The starting design was a nanobody that lay against a gamma-glutamylcyclotransferase from Pinibacter, using its framework as well as its three CDR loops. Every structure and outcome here was computed, and nothing was measured. Numbering runs sequentially along each chain, without an antibody scheme.

Target: MSTCLFVYGTLRKPFPAHSMIEEYFSFVCNAQIRGVLYDEGNFPAAVPTDAQLFIQGELYKLKNDDLFVDAFAKLDKYEETQSELFVRETTTVFADNNSIKAWIYWYGKSVENLDVIESGDVVEYYNNQKNKVK

Starting nanobody: QVQLVESGGGLVQPGGSLRLSCAASGFTISDNGMSWVRQAPGEGFEWVSSIFKGGTKYDGDSAKGRFTTSRDDAKNTLYLQMSNLQPEDTGVYYCATLLETETGTFKISWGQGTQVTVSS

Structure prediction before any mutation:
């Protein structure tokens, strides 16, 4: 069971929700995953892909393995996994020339009518948005 | 009721300094991540800096070396000390935080903003 988490969206710095990450996890490095990032309107939505398309993010590790249950209970609530708005799974995370398995929250709903965030980088994208993050 | 009230904005010449305040009520700022976000005229929002629950800070590229974020837990107030201000720093400055609603969902609360104008 992995003790690492990859965050790409509103759980990243600089967003206020990052405090939930800081409370339970220590920063490891900047990293990427294979996926496509969409603009849901209220939040970013990532889905996996087999294509050579990448999402930029941050890799974290639990400060203590005993925190696993508490940390993921809080994050699962934030990501609304009960309704399958997001689904928590492991994925391969790429950092420098290495890879590691880490937890991620994939968007669990259709992306059919959503705009692609072509850069794969939420922080870059929202620094250019005219609407406030919700 | 939750409230965020920014103050301390104004007109300043290039190279000048300002200290922004964000007075919070209805929640405890030391229990939450707090951010400064700005919007220049006709532009999108830029996340300037943050201070997180554990005290770790984030400074965006525009803030590094010039702006300092701090909080006073006793006054429940967030601060942004800005120095060496340039015309590009002109905009409305907001404080923002994430709060849990009564139904268990999460929503970002924003203040009304304070205007900073840097004019040569």

The binder's CDR1, CDR2 and framework Trp47 gathered around the target's Lys13 to Glu23, where a loop runs into a helix. CDR3 reached the target's helical Lys77 and Tyr78, while the binder's Phe45, Tyr94, Ile108 and Trp110 lined the target's C-terminal tail. This design was the first template, the best so far against which each variant was judged.

Arginine in place of Leu98, in CDR3, sharply lowered predicted affinity. The leucine had rested against the target's Pro16, Ala17 and Tyr78, and the variant could not be placed reliably on the target. Trading that greasy contact for a long, charged side chain was presumably too costly in this template.

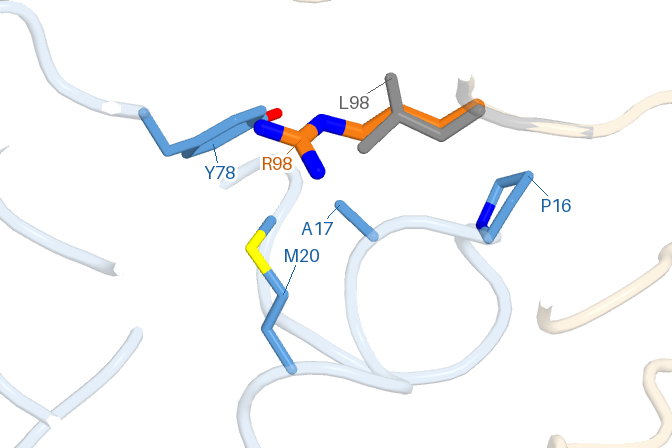
Arginine in place of Leu98, laid onto the template's pose, with the old side chain gray, the new one orange and the target's Pro16, Ala17, Met20 and Tyr78 blue. Throughout, dashed lines are the polar contacts of just the one model drawn; a bond that most other predictions lack is treated as absent in the text.

For predicted binding, leucine in place of Phe106, also in CDR3, was detrimental. The ring had lain against the target's Lys77 and Tyr78, whereas leucine reached only the tyrosine. A new contact between the binder's Phe52 and the target's Glu22 evidently did not compensate.

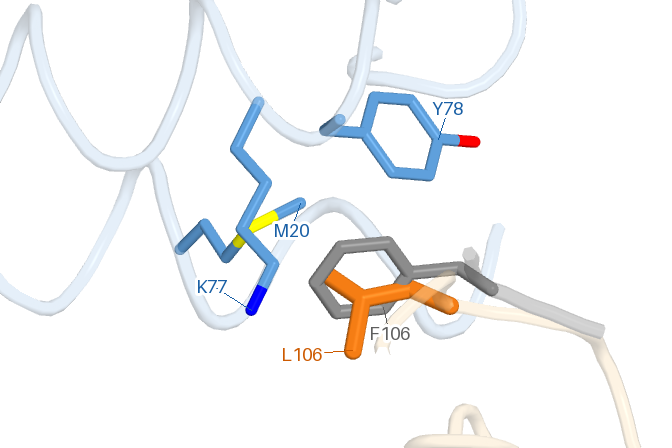
Leucine in place of Phe106, with the target's Met20, Lys77 and Tyr78.

Modelled binding with alanine in place of Phe106 also worsened. Again the target's Tyr78 stayed in contact and Lys77 did not. Together, the two swaps suggested that a broad aromatic face covered this helix better than a smaller aliphatic group.

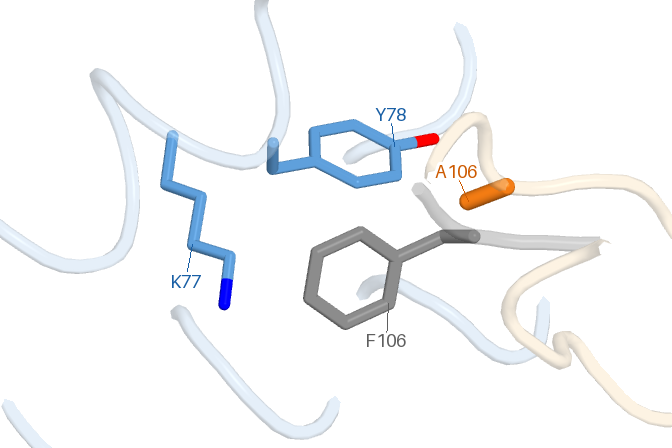
Alanine in place of Phe106, with the target's Lys77 and Tyr78.

Serine in place of Gly33, in CDR1, was predicted to impair binding. The glycine backbone had hydrogen-bonded to the target's Ser19. Serine instead touched the target's Pro16 and bonded to its backbone, while the binder's Ser35 lost its bond to the backbone of the target's Pro14. The added side chain may have nudged the strand out of position.

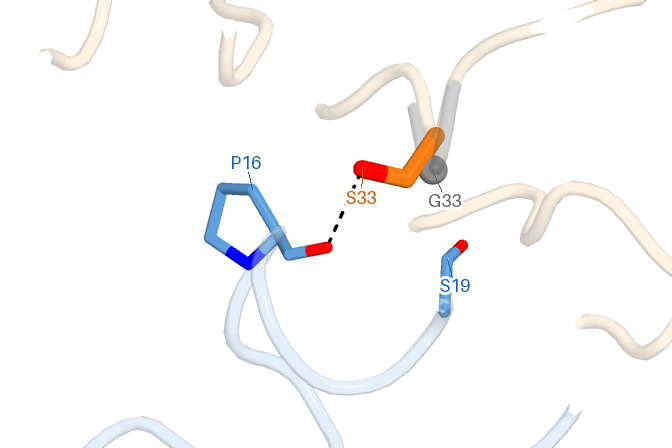
Serine in place of Gly33, with the target's Pro16 and Ser19.

Isoleucine in place of Asn32, also in CDR1, left computed affinity about unchanged. Either residue only grazed the target's Ser19. The backbone bonds from the binder's Gly54 and Thr56 to the target's Glu22 disappeared at no apparent cost, and the template stayed as it was.

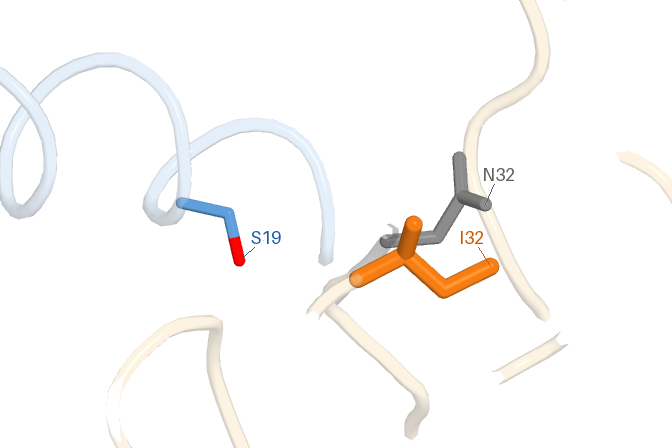
Isoleucine in place of Asn32, with the target's Ser19.

In the prediction, isoleucine in place of Ser50, in CDR2, was severely detrimental. Serine had hydrogen-bonded to the backbone of the target's Pro14, and the variant found no convincing way to sit. Isoleucine has no hydroxyl to make that bond, and its branched bulk probably crowded the loop.

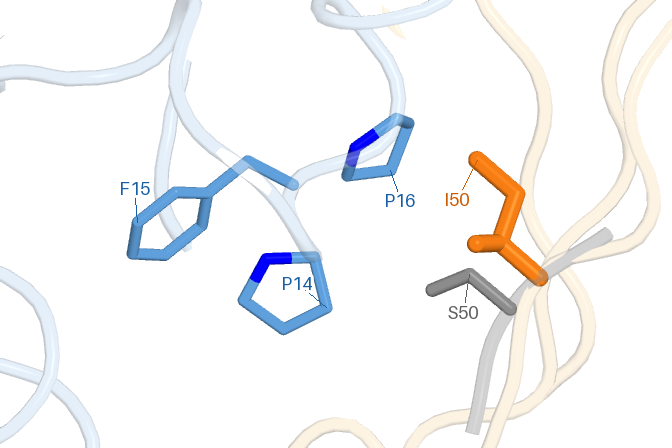
Isoleucine in place of Ser50, with the target's Pro14, Phe15 and Pro16.

Expected binding with methionine in place of Ser50 also fell steeply, again without a dependable pose. Since a flexible chain did not rescue the position, it seemed to need a small residue, a hydroxyl for the target's Pro14 backbone, or both.

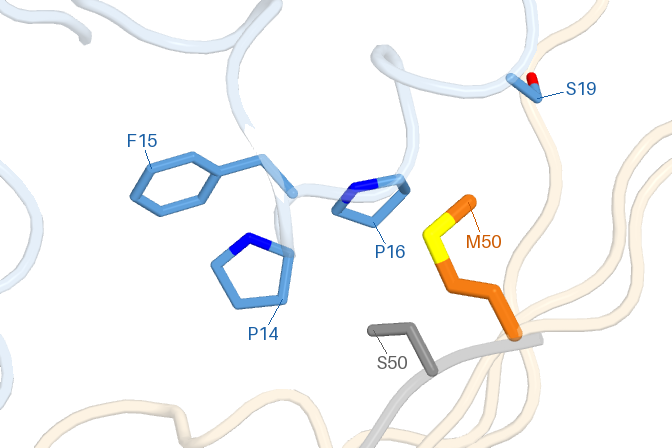
Methionine in place of Ser50, with the target's Pro14, Phe15, Pro16 and Ser19.

Histidine in place of Phe52, in CDR2, was predicted to impair binding badly. The phenyl ring had nestled among the target's Lys13, Pro14, His18 and Ser19, and the variant's placement became uncertain. A smaller, more polar ring likely filled that space poorly and was harder to strip of water.

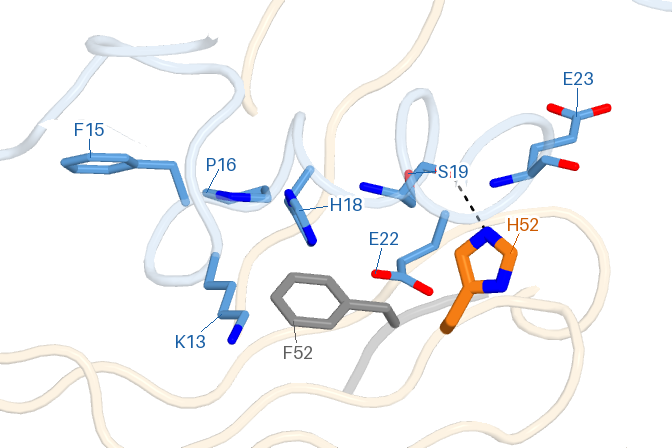
Histidine in place of Phe52, with the target's Lys13, Phe15, Pro16, His18, Ser19, Glu22 and Glu23.

Asparagine in place of Gly55, in CDR2, kept predicted affinity much the same. Glycine had only brushed the target's Glu22, and asparagine made no lasting contact, as might be expected at the interface's edge. The swap was not kept.

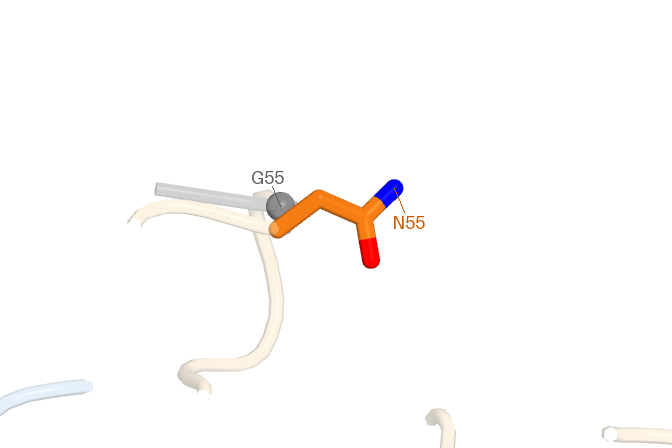
Asparagine in place of Gly55, with no target residue close enough to draw.

As far as modelled binding went, phenylalanine in place of Ser35, in CDR1, was very harmful. This serine, like the binder's Ser50, had bonded to the backbone of the target's Pro14, and no trustworthy complex emerged without it. The ring removed the hydroxyl and probably had too little room.

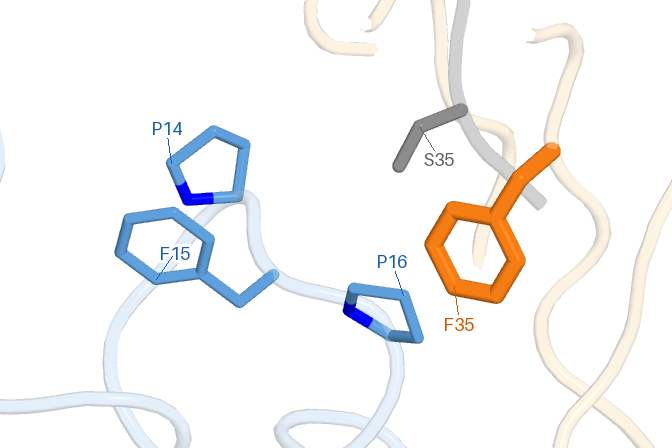
Phenylalanine in place of Ser35, with the target's Pro14, Phe15 and Pro16.

Predicted binding with alanine in place of Gly33 worsened. Alanine touched the target's Pro16, but as with serine, the bond to the target's Ser19 was lost, along with the one from the binder's Ser35 to the target's Pro14. Even a methyl group seemed too much here.

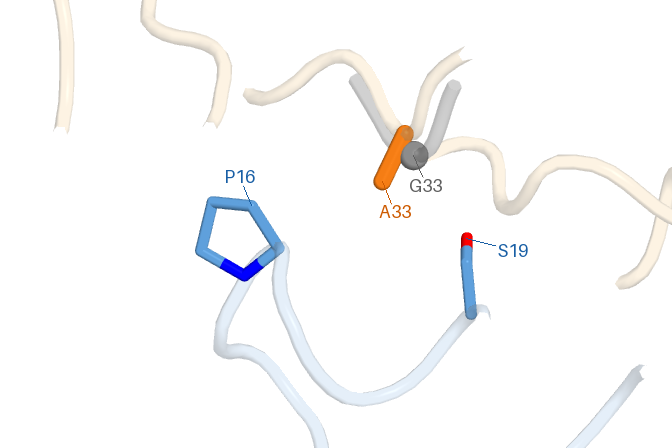
Alanine in place of Gly33, with the target's Pro16 and Ser19.

Serine in place of Gly54, in CDR2, was predicted to improve binding. Glycine had bonded to the target's Glu22 through its backbone, and serine now used its hydroxyl, a good partner for a carboxylate. The binder's Phe52 also gained contact with that glutamate, while its Thr56 gave up a backbone bond to it. The rearrangement apparently suited Glu22 better, and this variant became the template.

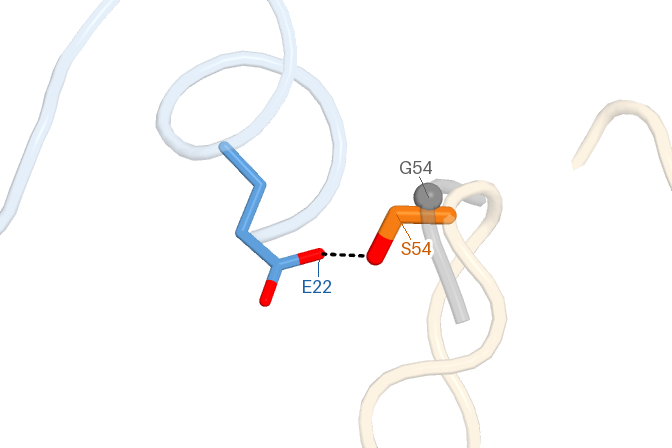
Serine in place of Gly54, with the target's Glu22.

Methionine in place of Gly33 greatly lowered computed affinity relative to the new template. Where glycine had bonded to the target's Ser19, the long side chain left no credible pose. Every replacement tried here had fared worse, and the largest worst, which pointed to a lack of space.

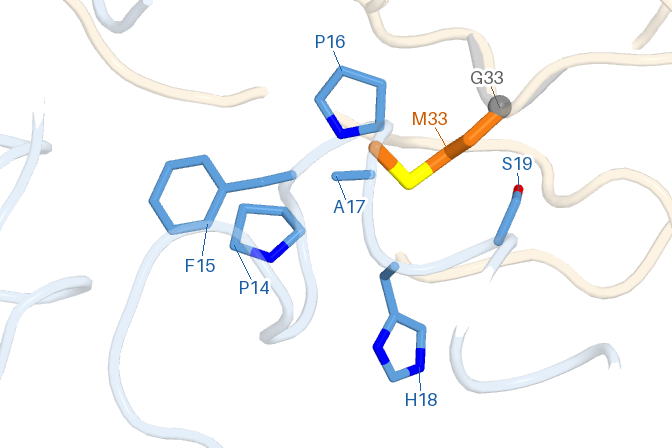
Methionine in place of Gly33, laid onto the template's pose, with the target's Pro14 through Ser19.

For expected binding, methionine in place of Ile108, in CDR3, was beneficial. Isoleucine had touched the target's Val133 and Lys134. Methionine kept both and reached the target's Pro16, which the binder's Leu98 no longer touched. The longer, unbranched chain plausibly bridged tail and helix, and it joined Ser54 in the template.

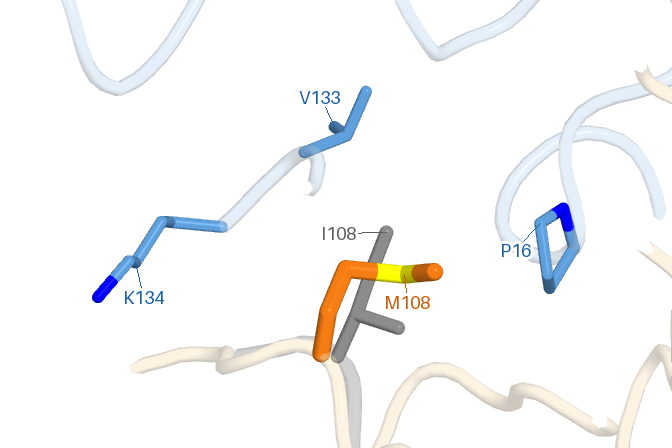
Methionine in place of Ile108, with the target's Pro16, Val133 and Lys134.

Modelled binding with arginine in place of Leu98 improved on this template, and the swap was kept. Arginine retained leucine's contacts with the target's Ala17 and Tyr78, and added hydrogen bonds to Tyr78 and the backbone of the target's Asn42. The same swap had fared very badly in the starting design. Perhaps Met108, by covering the target's Pro16, had freed this position for polar work, though Ser54 was also present and no variant separated their influence.

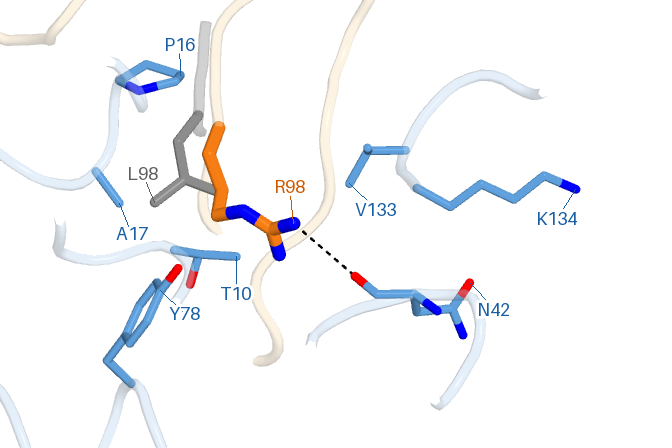
Arginine in place of Leu98, with the target's Thr10, Pro16, Ala17, Asn42, Tyr78, Val133 and Lys134.

The best design overall thus carried Ser54, Arg98 and Met108. It had a confidently modelled interface and was predicted to bind far better than the start.

Final nanobody: QVQLVESGGGLVQPGGSLRLSCAASGFTISDNGMSWVRQAPGEGFEWVSSIFKSGTKYDGDSAKGRFTTSRDDAKNTLYLQMSNLQPEDTGVYYCATRLETETGTFKMSWGQGTQVTVSS

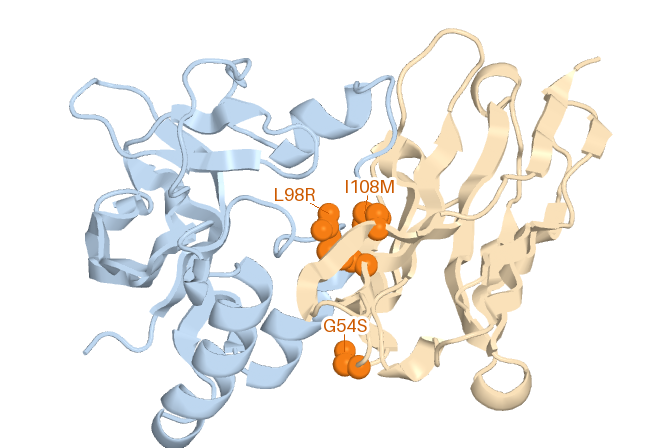
The final complex, with the target pale blue, the binder pale orange and the changed side chains as orange spheres.

The predictions favored a close fit around the target's Pro14 to Ser19: glycine at binder position 33, small hydrogen-bonding serines at 35 and 50, and phenylalanine at 52. They favored serine at 54 for the target's Glu22, phenylalanine at 106 against its Tyr78, and methionine at 108 between its Pro16 and tail. Arginine at 98 was favored only with Ser54 and Met108 already present. The binder's Phe45, Trp47, Tyr94 and Trp110 remained in the interface but were never varied, while positions 32 and 55 seemed indifferent to the swaps tried. The changes to avoid, by these predictions, were any side chain at 33, bulky hydrophobic groups at 35 or 50, a polar ring at 52 and a smaller aliphatic residue at 106.